The binder, a nanobody, covers a surface of helices and loops on a glutaredoxin domain-containing protein from Bacteria candidate phyla.

Target sequence: MSKITIYSTATCGYCKMLKSYLQSKDIDYDEKHADQDQKLAEELYEKSGQLGVPFTIIEKEDGTVEKVLGFDRNKINSVLGIA

Starting nanobody: QVQLVESGGGVVQTGDSLMLSCTVSGHTSSVYLAGWFRQTPRKQREFVAAIHVEYGITIYGNSVKGRFTVSRDNAKNMVYLRMNSLKPEDTAVYFCAVQVNSPRLRVPAEKMDYWGQGTQVTVSS

Structure prediction before any mutation:
Amino acid sequence: MSKITIYSTATCGYCKMLKSYLQSKDIDYDEKHADQDQKLAEELYEKSGQLGVPFTIIEKEDGTVEKVLGFDRNKINSVLGIA
Amino acid sequence: QVQLVESGGGVVQTGDSLMLSCTVSGHTSSVYLAGWFRQTPRKQREFVAAIHVEYGITIYGNSVKGRFTVSRDNAKNMVYLRMNSLKPEDTAVYFCAVQVNSPRLRVPAEKMDYWGQGTQVTVSS
């Protein structure tokens, strides 16, 4: 099973769309609220090189790590094997 | 084009607080990131703080964490830097800067598209 982490903010519309999409596919994820914790904002910057959300980290079972900036549905589907 | 004008600089004492303002005008809807930098003689321009204009996510330079706060008022096209617990080492010319045309939301000085003229802050012991 892939481990999915989403950096988000409370008012981010694309973040809501991404979460709704994953929920519709019964895909679990962890959420890091970059607007509520300065350490998470710094973590977002360190891992992504930028301050935009959503930003998704997908750790696959084979140990590979995919990073997706924005709500890129095609990339999410490809990485997770969704048709 | 975007124009930036800083204000609020001055001479203060160690331990004081000061708020800098940056008025952003022109094509303000294109601004994705706003930030503050500072320059002393004989040193490279140092990153101080930045804010994502839409989401309000902030990042700070290590020397100012816990003392400085960046904020914005998008309705007024203003960016602010509140500086608390000022030290003589904070003496510098402070510049407001912005990035337009994302997704280059990194904060090094060479990634900023527009700069203000700067405002002097002098902290006396």

Residues are numbered sequentially along each chain, without an antibody numbering scheme. At the outset, the binder's CDR2 lies across target Thr9, Cys12, Ala34, Leu51 and Val53 and the helix bearing Gln38, Ala41, Glu42 and Tyr45. CDR3 reaches target Tyr45 and Gly49, and framework Lys65 forms a salt bridge with target Glu42.

All structures and outcomes here are computed rather than measured. Each round makes swaps in the binder and compares the variant with the parent, the best design so far.

## Round 1

Once p.Tyr32Arg + p.Arg104Leu is adopted, the binder is predicted to hold the target more tightly. In CDR3, Arg104 has no stable partner, whereas Leu104 rests against target Gln50, which binder Arg106 now also meets. CDR1 position 32 makes no lasting contact either way. The added packing may explain the gain, and both swaps enter the parent.

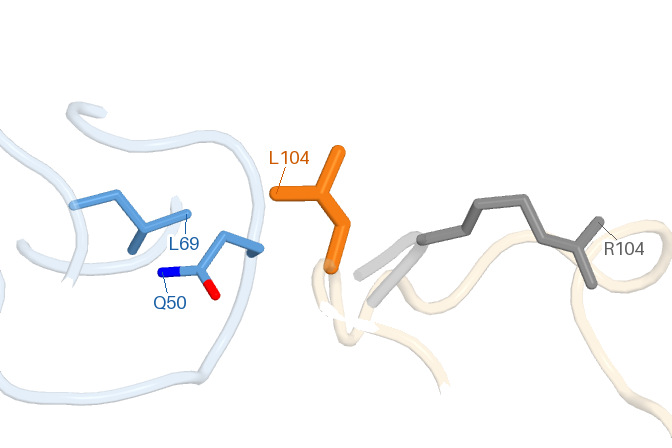
The p.Arg104Leu swap near target Gln50 and Leu69, with the old side chain gray, the new one orange and target residues blue. The close-ups each come from a single predicted structure, whose polar contacts are dashed; the discussion ignores those that don't recur across predictions.

## Round 2

Relative to the parent, p.Tyr55Phe + p.Ile59Tyr makes the predicted interaction much weaker. In the parent's CDR2, Tyr55 covers target Thr9, Cys12 and Val53, and Ile59 meets target Glu42, Tyr45 and Leu51. The variant cannot be placed reliably, so neither the missing hydroxyl at 55 nor the bulk at 59 can be singled out.

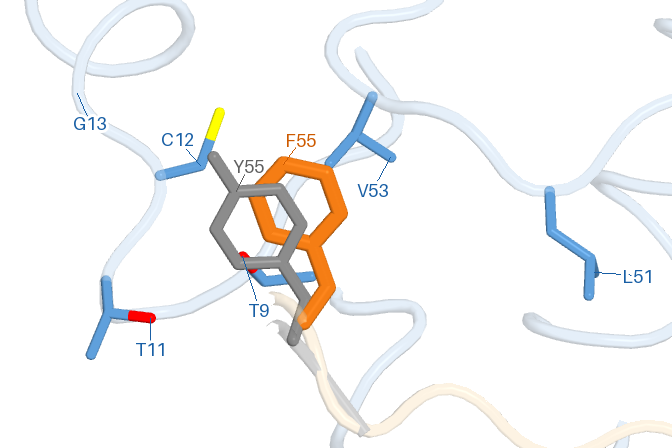
The p.Tyr55Phe swap, overlaid on the parent's pose, near target Thr9, Cys12 and Val53.

## Round 3

The pair p.Leu105Met + p.Val107Leu is expected to strongly disfavor complex formation. In CDR3, Met105 keeps the backbone hydrogen bond to target Leu51 and adds packing there, while Leu107 still meets target Tyr45. Binder Arg106 leaves target Gln50, but this hardly explains so large a decline.

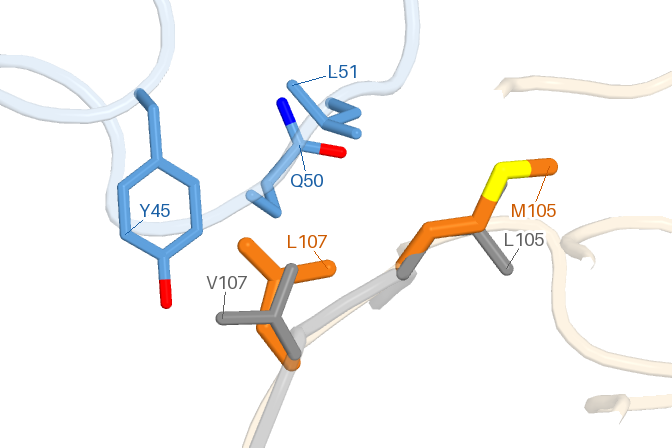
The p.Leu105Met + p.Val107Leu swaps beside target Tyr45, Gln50 and Leu51.

## Round 4

Placed in the parent, p.Leu104Val + p.Leu105Ile appears unfavorable to modelled binding. Val104 retains target Gln50, and Ile105 keeps its backbone bond while adding contact with target Leu51. Binder Arg106 trades target Gln50 for a hydrogen bond to the Gly49 backbone. The contacts offer no clear cause, though β-branched side chains may constrain the loop.

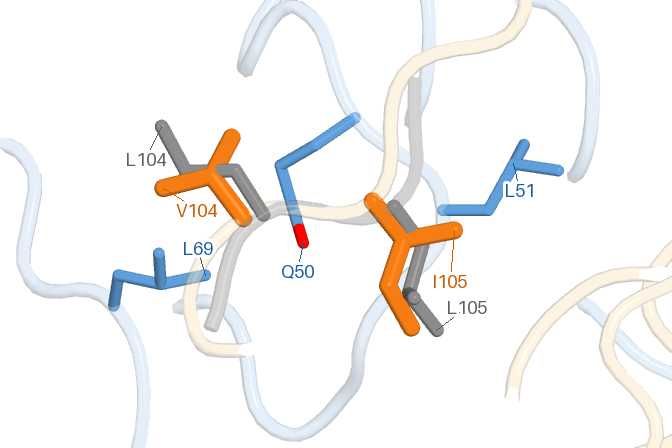
The p.Leu104Val + p.Leu105Ile swaps near target Gln50, Leu51 and Leu69.

## Round 5

With p.Ile57Ala + p.Ile59Leu, the binder is predicted to hold the target far more loosely. CDR2 Ile57 nestles among target Thr9, Ala34, Ala41, Leu44 and Val53, whereas alanine only grazes the surface. Leu59 loses target Glu42, the pose shifts, and binder Tyr55 slides from target Cys12 and Val53 toward Ala34 and Asp35. An underfilled hydrophobic patch is a plausible cause.

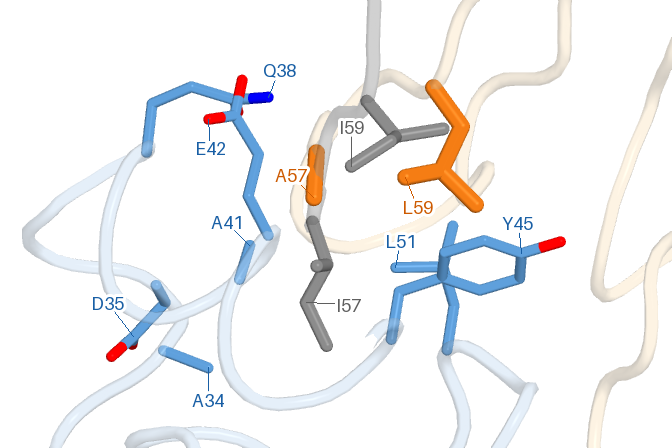
The p.Ile57Ala + p.Ile59Leu swaps near target Ala34, Ala41, Glu42, Tyr45 and Leu51.

## Round 6

Compared with the parent, p.Leu104Phe + p.Leu105Ile weakens the computed interaction. Phe104 contacts target Leu69 instead of Gln50, which binder Arg106 also releases. Ile105 again adds packing against target Leu51, so extra nonpolar contact in this loop evidently guarantees no gain.

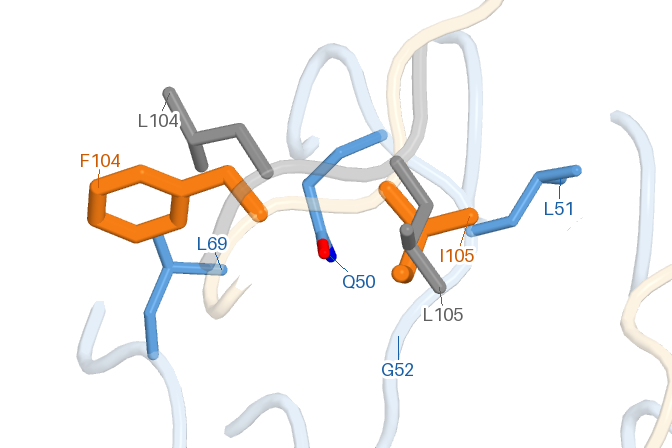
The p.Leu104Phe + p.Leu105Ile swaps near target Gln50, Leu51 and Leu69.

## Round 7

The combination p.Ile57Val + p.Leu105Ile is predicted to disfavor complex formation. Valine, one carbon shorter, keeps target Ala34 and Ala41 but loses Thr9, Leu44 and Val53. Ile105 behaves as before and, being shared with rounds 4 and 6, may bear part of the cost.

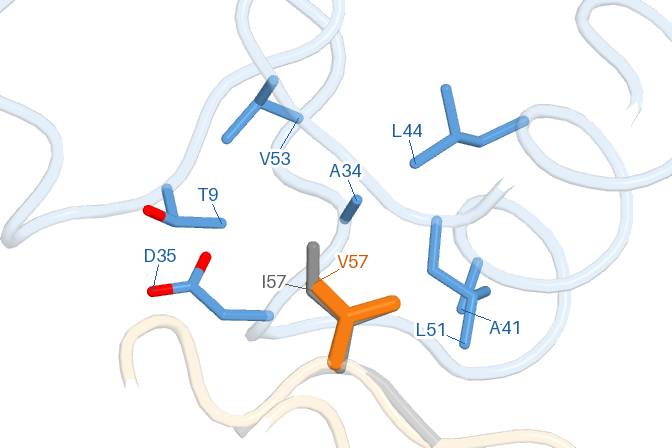
The p.Ile57Val swap among target Thr9, Ala34, Ala41, Leu44 and Val53.

## Round 8

In the parent, p.Ser29Tyr + p.His52Asn seems favorable to predicted binding. CDR2 His52 only brushes target Leu51 and Gly52, whereas Asn52 hydrogen-bonds to the Leu51 backbone, which its compact amide may suit. Binder Leu105 gains packing against target Leu51, although Arg106 loses target Gln50. CDR1 position 29 has no steady partner before or after. Both swaps are carried forward.

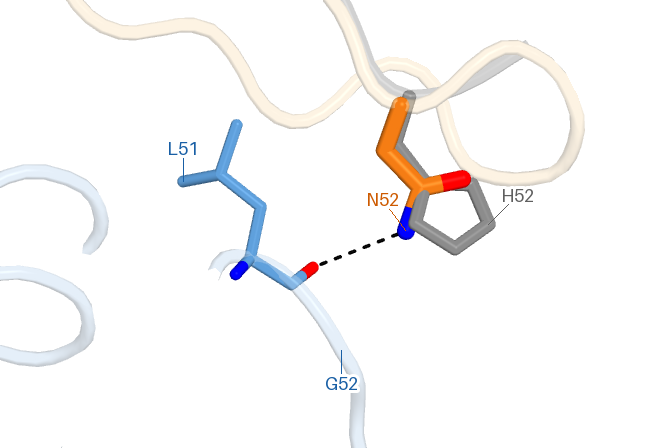
The p.His52Asn swap beside target Leu51 and Gly52.

## Round 9

Once p.Pro103Arg + p.Leu105Pro is introduced, the binder is expected to bind more loosely. Neither residue at 103 engages the target steadily. Pro105 preserves the backbone bond and packing with target Leu51 and adds Gly52. The contacts do not explain the decline, but relocating a proline may alter the shape CDR3 prefers.

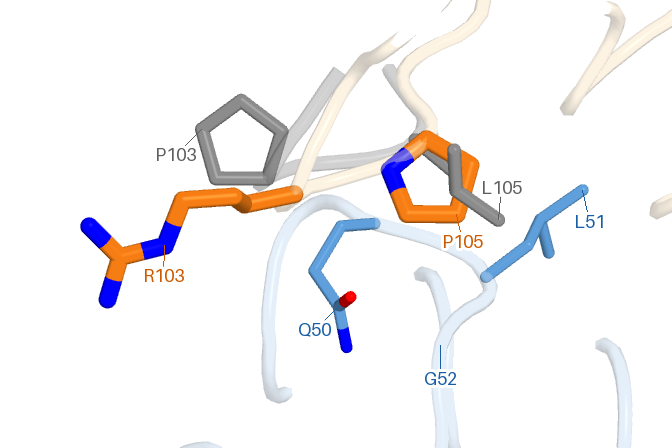
The p.Pro103Arg + p.Leu105Pro swaps near target Gln50, Leu51 and Gly52.

## Round 10

Against the parent, p.Tyr55Arg + p.Leu105Ser makes the modelled interaction far weaker. Arg55 keeps target Cys12 and Val53 but loses Thr9, and Ser105 still bonds to and touches target Leu51. Both swaps put more polar side chains against largely nonpolar surface, which may be costly even where contact persists.

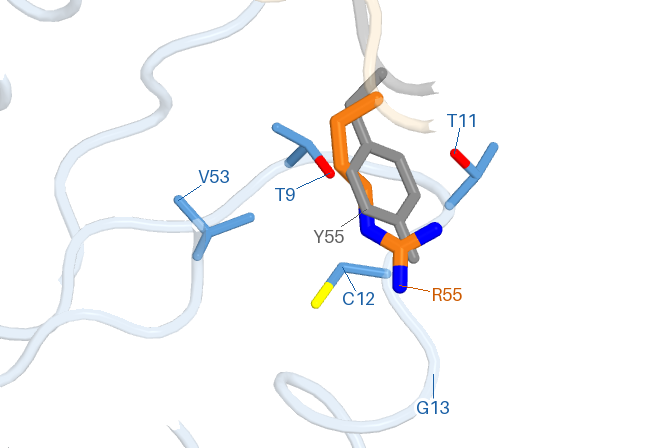
The p.Tyr55Arg swap near target Thr9, Cys12 and Val53.

## Round 11

The pair p.Ala50Thr + p.Ile57Glu is expected to disfavor complex formation sharply. CDR2 Ala50 only skims target Leu51 in the parent, and the variant yields no dependable pose. Glutamate would presumably bury a charge in the hydrophobic patch that Ile57 fills, though Thr50 may contribute too.

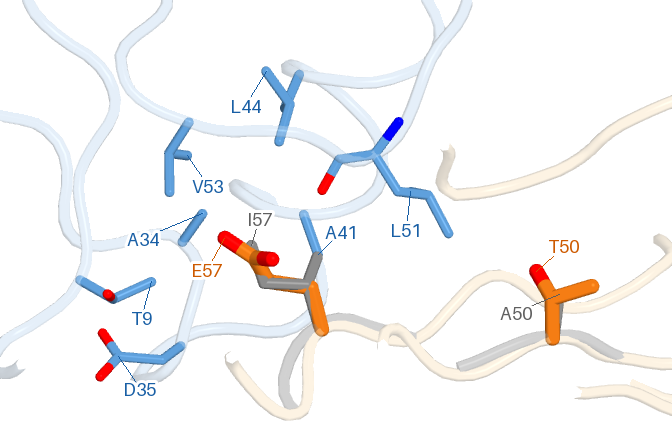
The p.Ala50Thr + p.Ile57Glu swaps, overlaid on the parent's pose, near target Ala34, Ala41, Leu44, Leu51 and Val53.

## Round 12

Placed in the parent, p.Leu104Arg + p.Arg106Glu appears favorable to computed binding. Leu104 by now only grazes target Gln50 and Leu69, whereas Arg104 hydrogen-bonds to the target Ser48 backbone and lies against Leu69. Position 106 stays marginal to target Gly49 and Gln50. Arginine had no stable partner at 104 in the starting design, so its value probably depends on context, perhaps the charge reversal at 106. Both swaps join the parent.

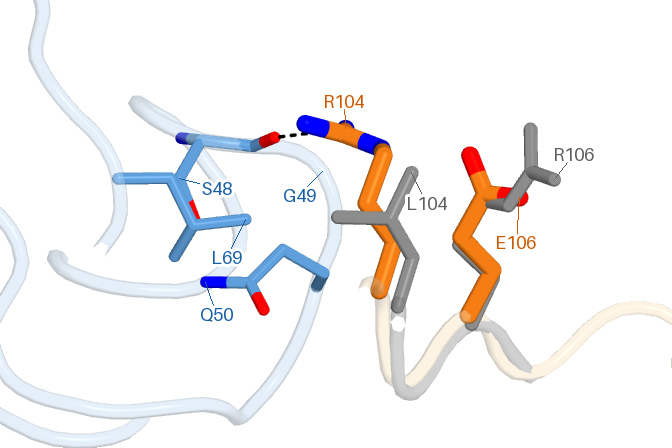
The p.Leu104Arg + p.Arg106Glu swaps near target Ser48, Gly49, Gln50 and Leu69.

## Round 13

With p.Tyr55Ser + p.Val107Phe, the binder is predicted to bind much more loosely. Ser55 keeps only target Thr9, while Phe107 adds target Leu51 to its Tyr45 contact. Binder Ile57 loses target Leu44, and Ile59 loses target Tyr45. Serine probably covers too little, and the larger ring at 107 may crowd Ile59.

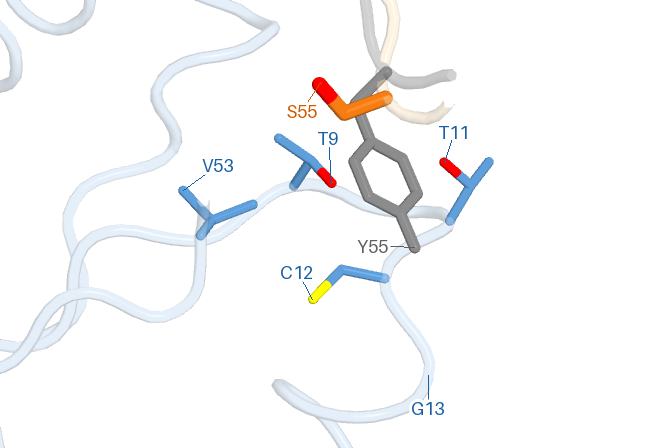
The p.Tyr55Ser swap near target Thr9, Cys12 and Val53.

## Round 14

Relative to the parent, p.Asn52Lys + p.Leu105Asn greatly weakens the predicted interaction. Lys52 forfeits the hydrogen bond to target Leu51, although Asn105 keeps its contacts there. Binder Leu33 leaves target Leu51, and Ile57 loses target Leu44 and Val53, suggesting that the disturbance spreads into the hydrophobic center.

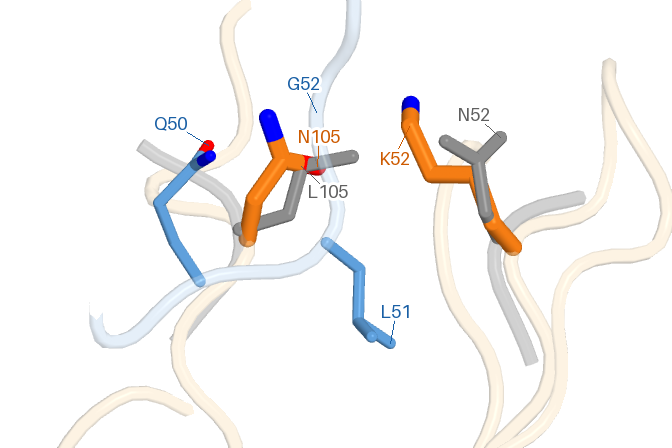
The p.Asn52Lys + p.Leu105Asn swaps beside target Gln50, Leu51 and Gly52.

## Round 15

The combination p.Ile57Leu + p.Val107Thr is expected to disfavor complex formation. Leu57 gains target Leu51 but gives up Ala41, Leu44 and Val53, so shape seems to matter as well as hydrophobicity. The more polar Thr107 loses target Tyr45. The hydrogen bonds from binder Arg104 to target Ser48 and from Leu105 to target Leu51 also disappear.

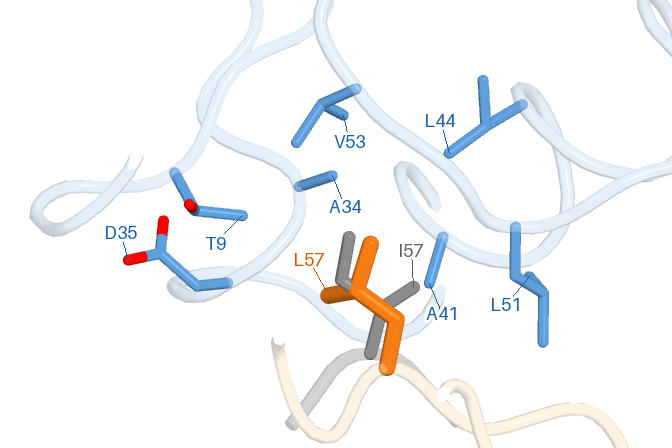
The p.Ile57Leu swap among target Ala34, Ala41, Leu44, Leu51 and Val53.

## Round 16

In the parent, p.Tyr55Ile + p.Pro103Val seems unfavorable to modelled binding. Ile55 retains target Thr9 but not Cys12 or Val53, and binder Ile57 loses target Leu44 and Val53. Val103 sits more closely against target Leu69 than proline does, apparently without making up for these losses.

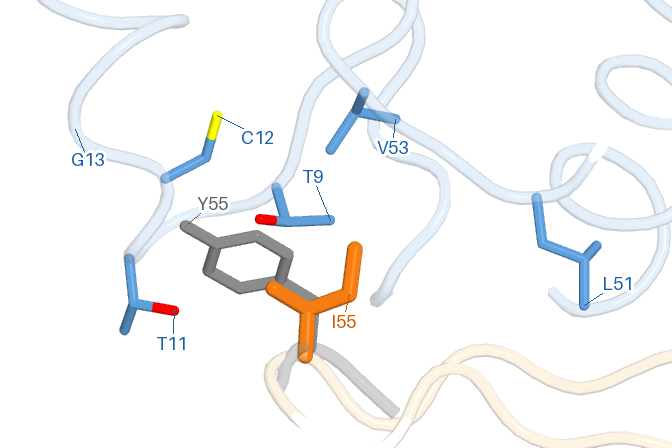
The p.Tyr55Ile swap near target Thr9, Cys12 and Val53.

## Round 17

Once p.Leu33Tyr + p.Thr58Ala is introduced, predicted binding is far looser. CDR1 Tyr33 still meets target Leu51. In CDR2, Ala58 keeps the backbone hydrogen bond to target Gln38 but lacks the hydroxyl for the side-chain bond. Binder Leu105 also loses its bond to target Leu51, possibly through crowding by Tyr33, while Ile59 leaves target Glu42 and Arg104 leaves target Leu69.

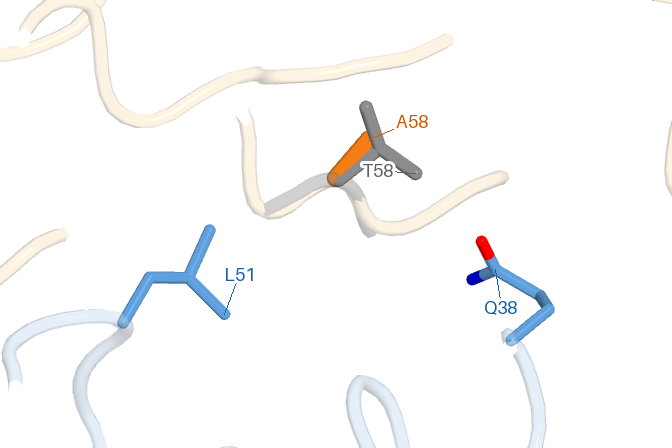
The p.Thr58Ala swap with target Gln38 and Leu51.

## Round 18

Compared with the parent, p.Thr58Gln + p.Ile59Phe weakens the computed interaction. Phe59 keeps the same target partners as isoleucine, and binder Arg104 shifts from target Leu69 to Gln50. Gln58, although polar, makes only the backbone bond to target Gln38, suggesting that the reach of the threonine hydroxyl matters.

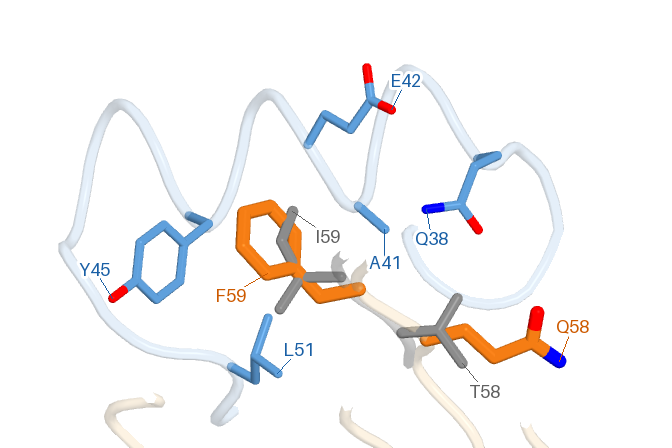
The p.Thr58Gln + p.Ile59Phe swaps near target Gln38, Glu42, Tyr45 and Leu51.

## The final design and the target's preferences

The best design is the round 12 variant, with a confidently modelled interface and much stronger predicted binding than the start. It carries p.Ser29Tyr + p.Tyr32Arg + p.His52Asn + p.Arg106Glu, with position 104 restored to arginine.

Final sequence: QVQLVESGGGVVQTGDSLMLSCTVSGHTYSVRLAGWFRQTPRKQREFVAAINVEYGITIYGNSVKGRFTVSRDNAKNMVYLRMNSLKPEDTAVYFCAVQVNSPRLEVPAEKMDYWGQGTQVTVSS

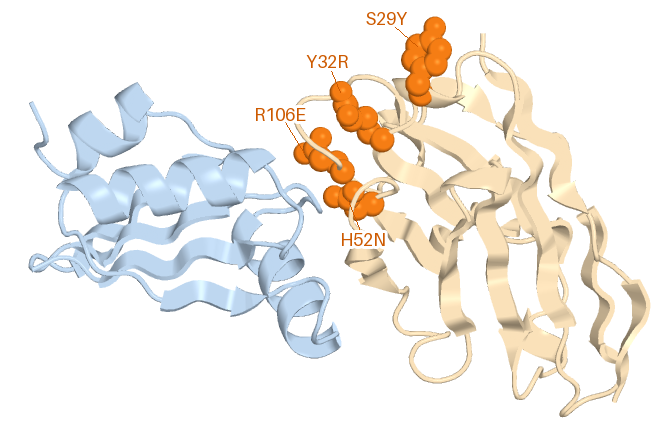
The final complex, with the target pale blue, the binder pale orange and side chains that differ from the start as orange spheres.

Because every round pairs two swaps, preferences at single positions are inferences. In CDR2, the predictions favor Ile57 filling the patch around target Ala34, Ala41, Leu44 and Val53, with the Tyr55 ring over target Thr9, Cys12 and Val53 and Ile59 against target Tyr45 and Leu51. They also favor short polar side chains that form hydrogen bonds: Asn52 to the target Leu51 backbone and Thr58 to target Gln38.

In CDR3, they favor Leu105 against target Leu51, a compact nonpolar Val107 on target Tyr45, and, alongside Glu106, Arg104 reaching target Ser48 and Leu69. Binder Leu33 flanks target Leu51, while framework Tyr60 and Lys65, never varied, meet target Gln38 and Glu42.

The predictions argue against shrinking, reshaping or charging position 57, replacing Tyr55, removing the Thr58 hydroxyl, or enlarging positions 33, 59 and 107. Every variant that replaces Leu105 also fares worse, even with its backbone hydrogen bond intact.